Scientist: What surface does this 77-residue minibinder cover on its target, a cinnamoyl ester hydrolase from Actinomycetes?

The target is: MTTTCPSGQHAHHDVYAAQCPCRALLDLLANKWSALAIGALEDGPQRFGELQRKLQGVSPKVLTQTLRRLEDFGILDRTVYPAVPLHVEYSLTPLGQSAAIPLNALRAWVEDNIDNALTPEPAVR

The starting binder is: PESLREQLMKKYQRAQRILARMEEEGASEKELKPVKDYLWVLEIALGDDEPIDEEIVEMIREEMESPMMQEVLRKYA

Predicted structure:
Amino acid sequence: MTTTCPSGQHAHHDVYAAQCPCRALLDLLANKWSALAIGALEDGPQRFGELQRKLQGVSPKVLTQTLRRLEDFGILDRTVYPAVPLHVEYSLTPLGQSAAIPLNALRAWVEDNIDNALTPEPAVR
Amino acid sequence: PESLREQLMKKYQRAQRILARMEEEGASEKELKPVKDYLWVLEIALGDDEPIDEEIVEMIREEMESPMMQEVLRKYA
Repeated sequence: MTTTCPSGQHAHHDVYAAQCPCRALLDLLANKWSALAIGALEDGPQRFGELQRKLQGVSPKVLTQTLRRLEDFGILDRTVYPAVPLHVEYSLTPLGQSAAIPLNALRAWVEDNIDNALTPEPAVR
Repeated sequence: PESLREQLMKKYQRAQRILARMEEEGASEKELKPVKDYLWVLEIALGDDEPIDEEIVEMIREEMESPMMQEVLRKYA
């Protein structure tokens, strides 16, 4: 099954079309660890251990998979410095920096509204 | 005794040599992928000074043991 837009006549993709390839990108960015990794990289390159410490609760396996998928979508770059010991850094691409903007808005909304979301509807008095 | 980091560095260097040979011989992207994936996980383990997590070691083993990697090794190693 192809993941192209249904008509091919649109000027842009339609996220509500089930087969639009933008669904895969939305799925990636809607993932908690992807969103947090992008935020952690916003201010500059990080090493794997630094990311793992900042992303409290992430397993090394999940972080590895997250970074690999972000790289596959062109959201981050991986830079390997040939040295002894080996040195590897992860950084956002320009596309990744642009993706951080809406994700930061989502993070801020979550932080501002968590108390509202956890407050049960009042019982009848 | 040779440390885990030293052992993994040797595997890394060997995989780099295999990749270089494959590229020189015109290997397809499908054949290159398992070697590139293996190098990717090794670079996670070797790319900073942190102790290497057992979960990462298992991922390295899984990449090496995959059927596609074993086929590539039979042909190019």

Colleague: It covers helices and neighbouring strands and loops, where hydrophobic side chains lie among several arginines and a lysine. All structures and mutation effects here are inferred from computational predictions, not measured. Each design mutates the best binder so far, which we call the template.

Scientist: If we swap in W40->F + G47->D, does the binder hold on any differently?

Colleague: Yes, it is predicted to hold on better. In helix 2, F40 gives up tryptophan's hydrogen bond to target E71 but still lies against target L67, R68, R78 and Y90. In the following loop, D47 adds a salt bridge to target R47. Either mutation could be responsible, and both enter the template.

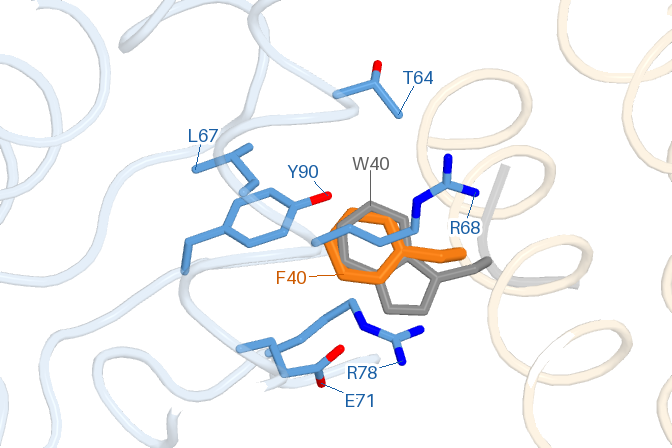
W40->F beside target T64, L67, R68, E71, R78 and Y90, with the old side chain gray, the new one orange and target residues blue. Here and below, any dashes link polar atoms that lie close in one sampled model; a bond that most other predictions lack is treated as absent in the text.

Scientist: What verdict would you give D37->W + E55->F?

Colleague: Very unfavourable; predicted binding drops sharply. Position 37 in helix 2 loses its backbone hydrogen bond to target R68, and position 55 in helix 3 lets go of target K61. Removing acids beside these basic residues probably hurts.

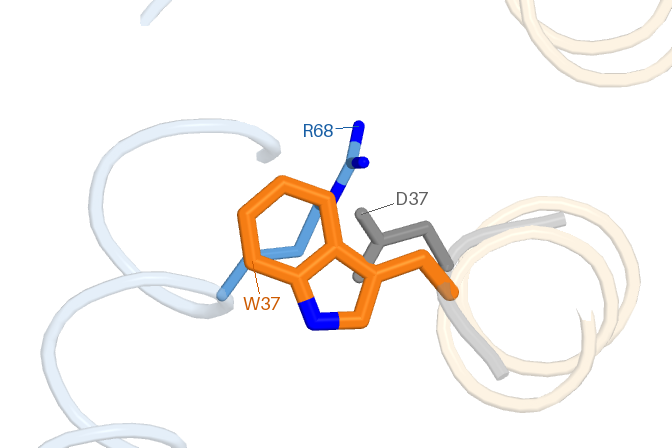
D37->W beside target R68.

Scientist: Would swapping the template for M59->T improve our hit?

Colleague: No, it is predicted to be a lateral change. Methionine in helix 3 rests on target K61 and T64, whereas threonine only grazes the surface. A new salt bridge from binder D49 to target R53 may compensate. The template keeps methionine.

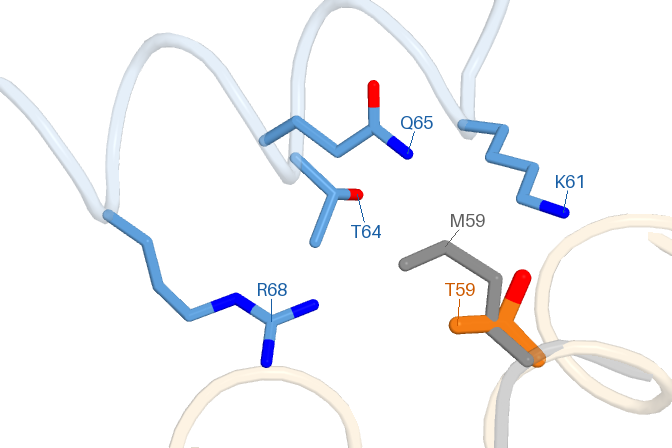
M59->T near target K61, T64, Q65 and R68.

Scientist: Do you estimate that E43->F + E50->S strengthens, weakens or preserves binding?

Colleague: Weakens it greatly, by this prediction. E43 in helix 2 and E50 in the loop surrender salt bridges to target R78 and R53, respectively. Phenylalanine touches more of the target, and neighbouring binder aspartates find new bridges, but apparently these are poor substitutes.

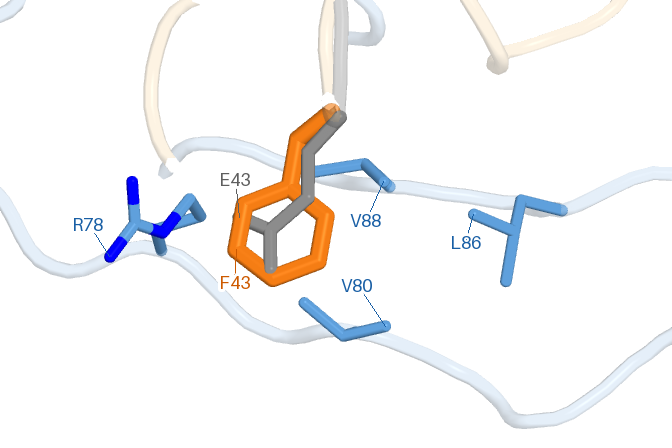
E43->F among target R78, V80, L86 and V88.

Scientist: Does the reversal D47->G change the binder's hold?

Colleague: Not really; the modelled hold is about the same. Glycine loses the bridge to target R47 but still hydrogen-bonds to the backbone of target V88. This design is the starting binder with only W40->F, so phenylalanine seems to explain the earlier gain. D47 stays in the template.

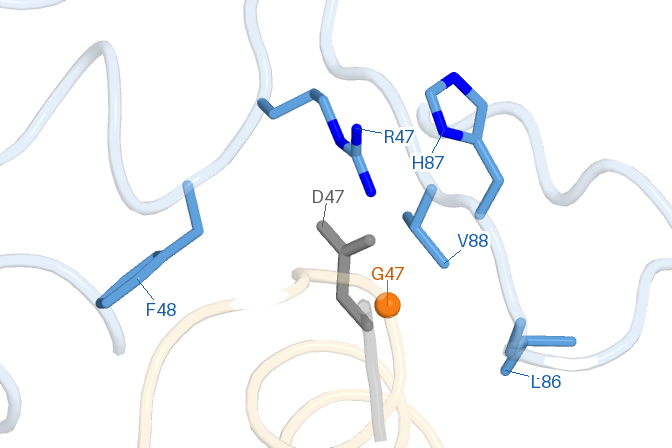
D47->G near target R47, F48, L86 and V88.

Scientist: What is your verdict on I44->Q + D47->Y?

Colleague: Unfavourable; computed binding goes down. Q44 in helix 2 adds hydrogen bonds to target T64, R78 and Y90, which may not repay the cost of taking an amide out of water. Y47 loses both the bridge to target R47 and the hydrogen bond to target V88.

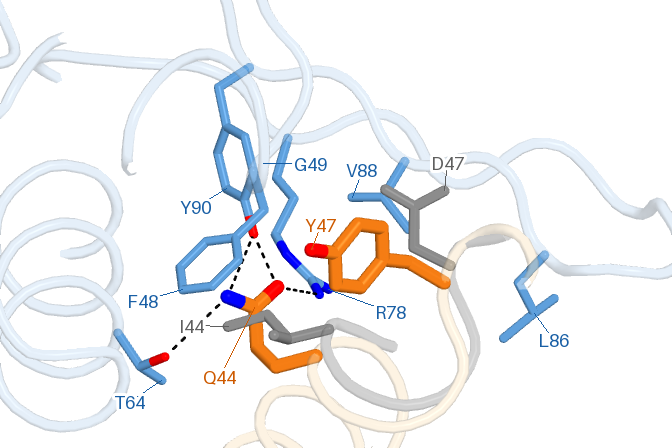
I44->Q + D47->Y among target F48, T64, R78, V88 and Y90.

Scientist: Would D47->P + D49->P improve on the template?

Colleague: No, the prediction is a setback. The binder loop loses its bridge to target R47 and its hydrogen bonds to the backbone of target V88 and G49. Proline restricts the backbone and has no amide hydrogen, which may suit this loop poorly.

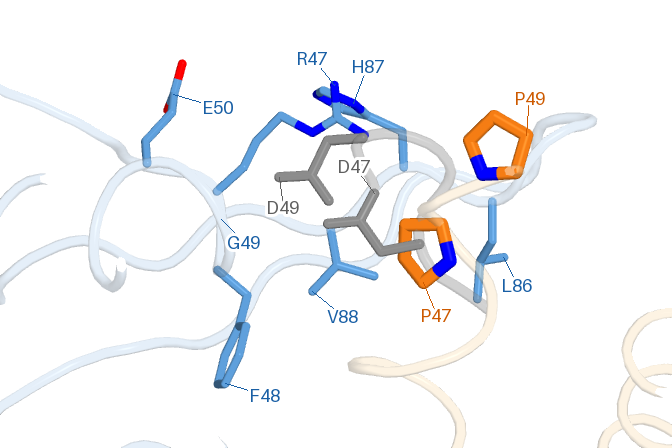
D47->P + D49->P near target R47, G49, L86 and V88.

Scientist: What is your best estimate for D47->V + M59->H?

Colleague: Binding is expected to weaken greatly. Valine still touches target V88 but cannot make aspartate's polar contacts, while histidine keeps methionine's partners. Since glycine does without the salt bridge, the lost hydrogen bond may matter more, though the contacts hardly explain so large a drop.

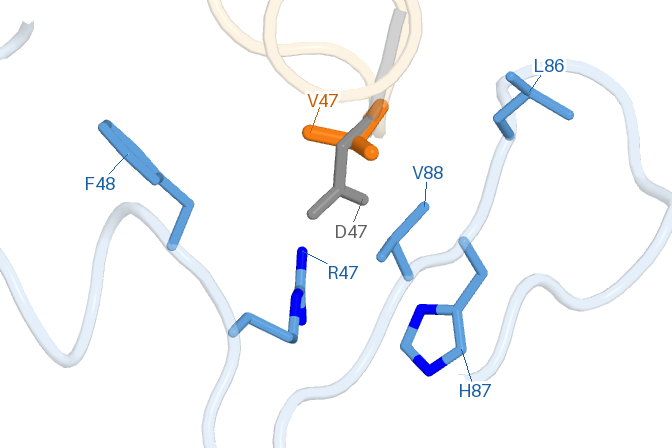
D47->V near target R47, F48, L86 and V88.

Scientist: With E50->H + M59->D, does the binder hold on differently?

Colleague: Yes, it loses some hold in the prediction. D59 gains a salt bridge to target K61 but leaves target T64, and H50 forfeits the bridge to target R53. Once more, new charge pairs do not seem to offset the losses.

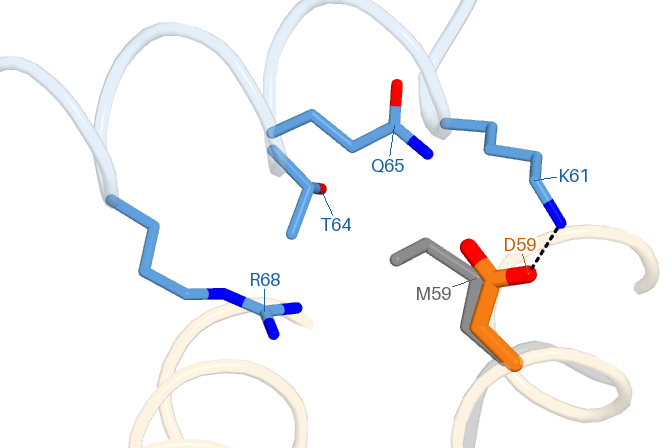
M59->D near target K61, T64, Q65 and R68.

Scientist: How would you judge F40->N?

Colleague: Unfavourable; predicted binding falls. Asparagine keeps contact with target R78 but loses target L67, R68, E71 and Y90. As a lone mutation, it suggests that this patch, including the carbon stems of its charged side chains, prefers a broad nonpolar partner.

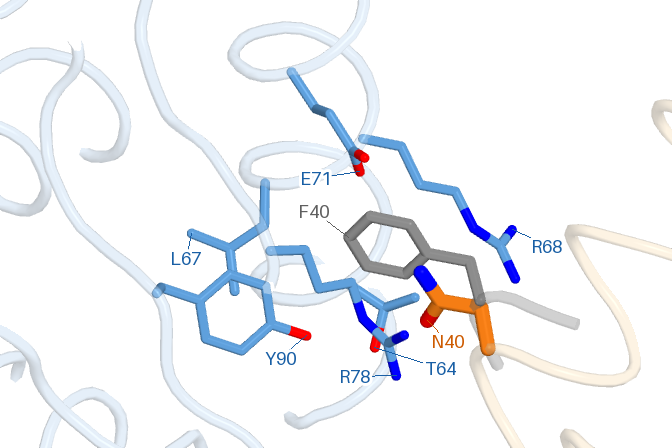
F40->N among target L67, R68, E71, R78 and Y90.

Scientist: Would moving to I44->M + D47->Q improve our hit?

Colleague: No, it is a computed setback. M44 keeps contact with target F48 but not T64. Q47 lies against target L86 and V88 without aspartate's salt bridge or hydrogen bond. This design cannot separate the two effects.

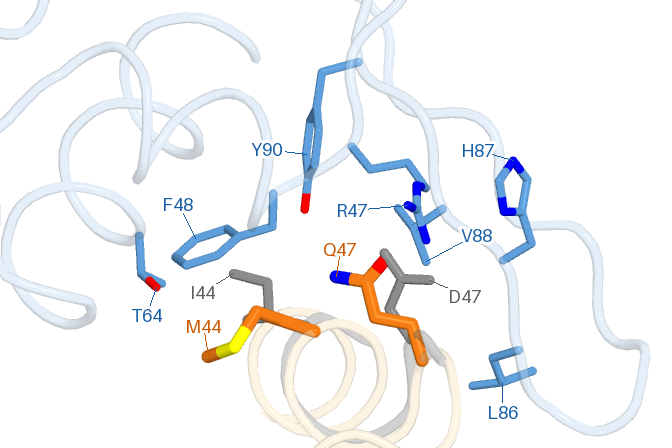
I44->M + D47->Q near target R47, F48, T64, L86 and V88.

Scientist: Would you expect D53->Y + E62->H to strengthen, weaken or preserve binding?

Colleague: Preserve it, by this prediction. In the loop, Y53 stays against target P60 and adds a hydrogen bond to target Q52, while H62 in helix 3 loses the bridge to target K61. The effects may cancel or both be small. The template is unchanged.

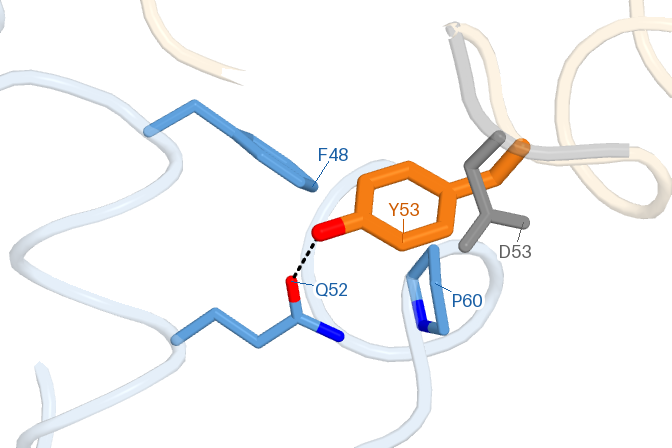
D53->Y beside target F48, Q52 and P60.

Scientist: Does F40->I + M59->Y alter the hold?

Colleague: Yes, the modelled hold is far weaker. Isoleucine reaches target R68 and R78 but misses target L67, E71 and Y90, consistent with a preference for the ring. Y59 adds a hydrogen bond to target R68, but binder K33 leaves target D72 and sits near that arginine's like charge.

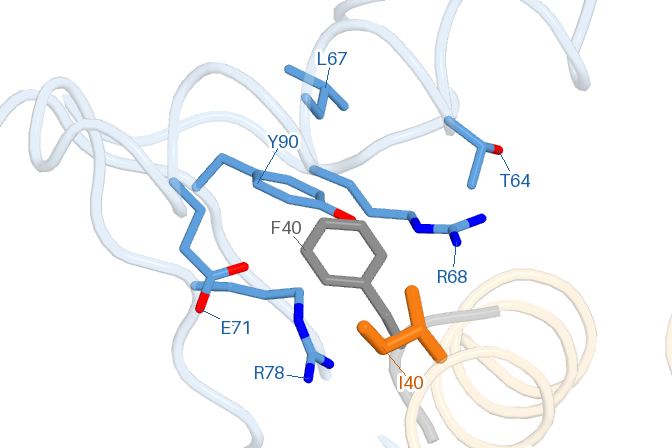
F40->I among target L67, R68, E71, R78 and Y90.

Scientist: What verdict does D53->F + E55->L get?

Colleague: Strongly unfavourable; expected binding falls a long way. F53 still meets target P60, but L55 merely brushes the surface and loses the hydrogen bond to the backbone of target K61. Both designs replacing E55 fare badly, which implicates it without isolating it.

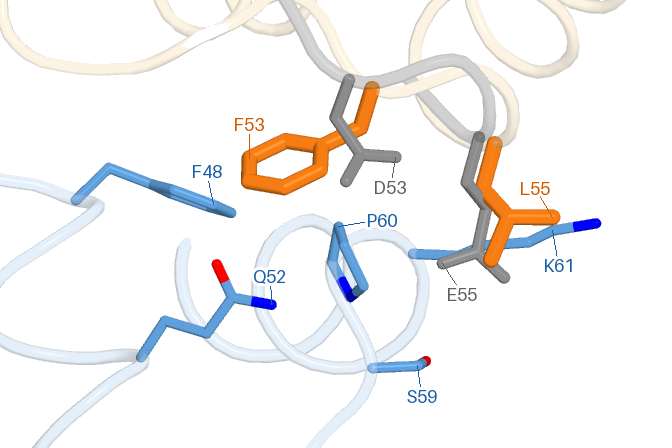
D53->F + E55->L near target Q52, S59, P60 and K61.

Scientist: Would trading the template for D37->W + F40->Y help?

Colleague: No, it is a predicted step back. Y40 hydrogen-bonds to target E71 but loses target L67 and Y90, and W37 lacks the backbone hydrogen bond to target R68. Binder K33 and E62 also lose their bridges, so tyrosine's own effect is unclear.

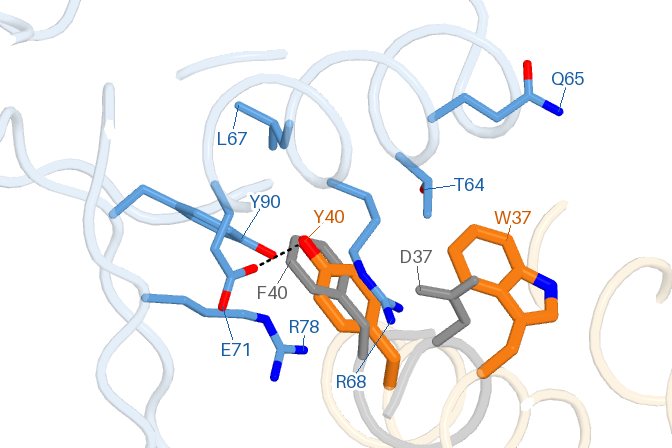
D37->W + F40->Y among target T64, L67, R68, E71, R78 and Y90.

Scientist: What do you estimate M59->I + E63->L does to binding?

Colleague: Weakens it, as computed. In helix 3, I59 loses contact with target T64, and L63 only skims target R68, where glutamate makes a salt bridge. Leaving that arginine with less opposing charge is a plausible cost.

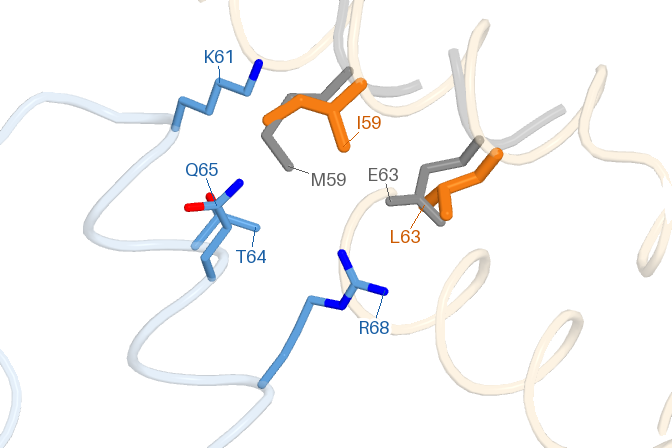
M59->I + E63->L near target K61, T64, Q65 and R68.

Scientist: If we swap in I44->V, does the hold change?

Colleague: Yes, the binder is predicted to hold on better. Valine, one carbon smaller, stays against target F48 and no longer touches target T64. No new contact explains the gain; perhaps a compact branched side chain fits more comfortably. V44 joins the template.

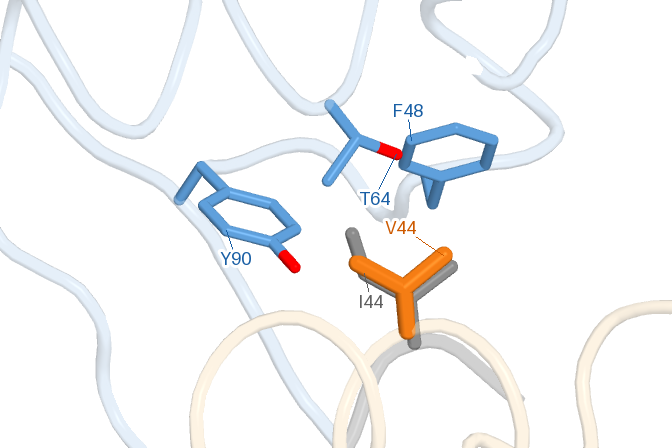
I44->V beside target F48, T64 and Y90.

Scientist: What verdict would you give D48->G + D53->Q?

Colleague: Favourable; predicted binding goes up. In the loop, G48 drops its contact with target P85 but keeps a backbone hydrogen bond with target L86, while binder D49 releases target R47 and G49. Q53 stays against target P60 and adds a hydrogen bond to target Q52. Either that bond or glycine's flexibility could help, and both mutations are kept.

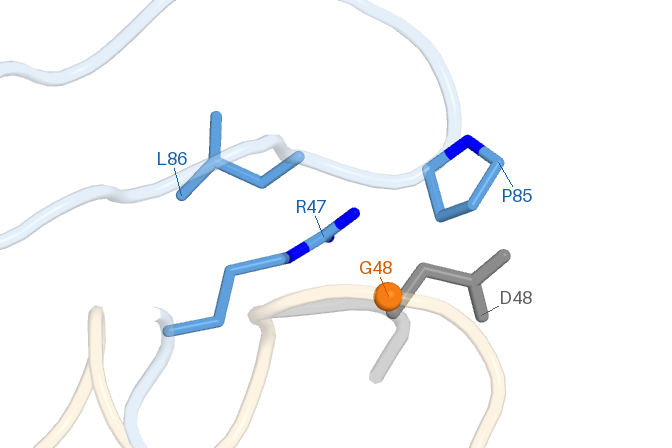
D48->G beside target R47, P85 and L86.

Scientist: Which design comes out best overall?

Colleague: The one carrying W40->F + I44->V + G47->D + D48->G + D53->Q. It is predicted to bind far better than the starting binder, with a confidently modelled interface.

Its sequence is: PESLREQLMKKYQRAQRILARMEEEGASEKELKPVKDYLFVLEVALDGDEPIQEEIVEMIREEMESPMMQEVLRKYA

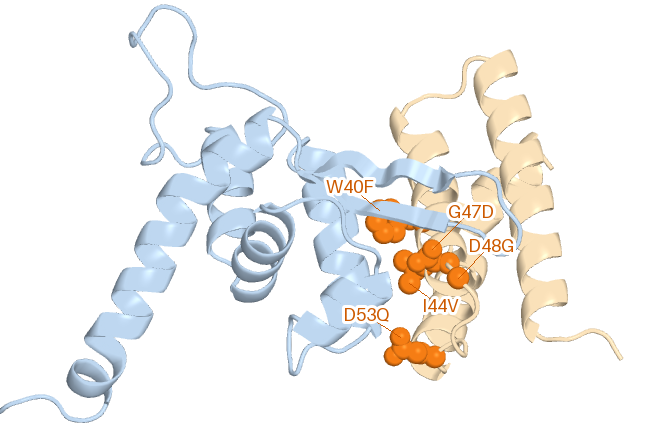
The whole final complex, with the target pale blue, the binder pale orange and side chains that differ from the start as orange spheres.

Scientist: So what does this target want from a binder?

Colleague: The predictions favour a well-fitted nonpolar centre on helix 2: phenylalanine at 40 against the patch around target L67 and Y90, and compact valine at 44 against target F48. These choices have the most direct support.

Around that centre, they favour keeping acids: binder E43, E50 and E55 facing target R78, R53 and K61, respectively, and binder D37 and E63 facing target R68. That evidence comes from paired mutations, so individual contributions are uncertain. In the loop, they favour aspartate or glycine at 47, hydrogen-bonded to the backbone of target V88, and binder G48 together with Q53. Position 59 accepts methionine or threonine.

They discourage shrinking the ring at 40, putting bulkier residues or proline at 47, and trading those surrounding acids for hydrophobic side chains. Extra hydrogen bonds or salt bridges are no guarantee of better predicted binding when existing contacts are lost along the way.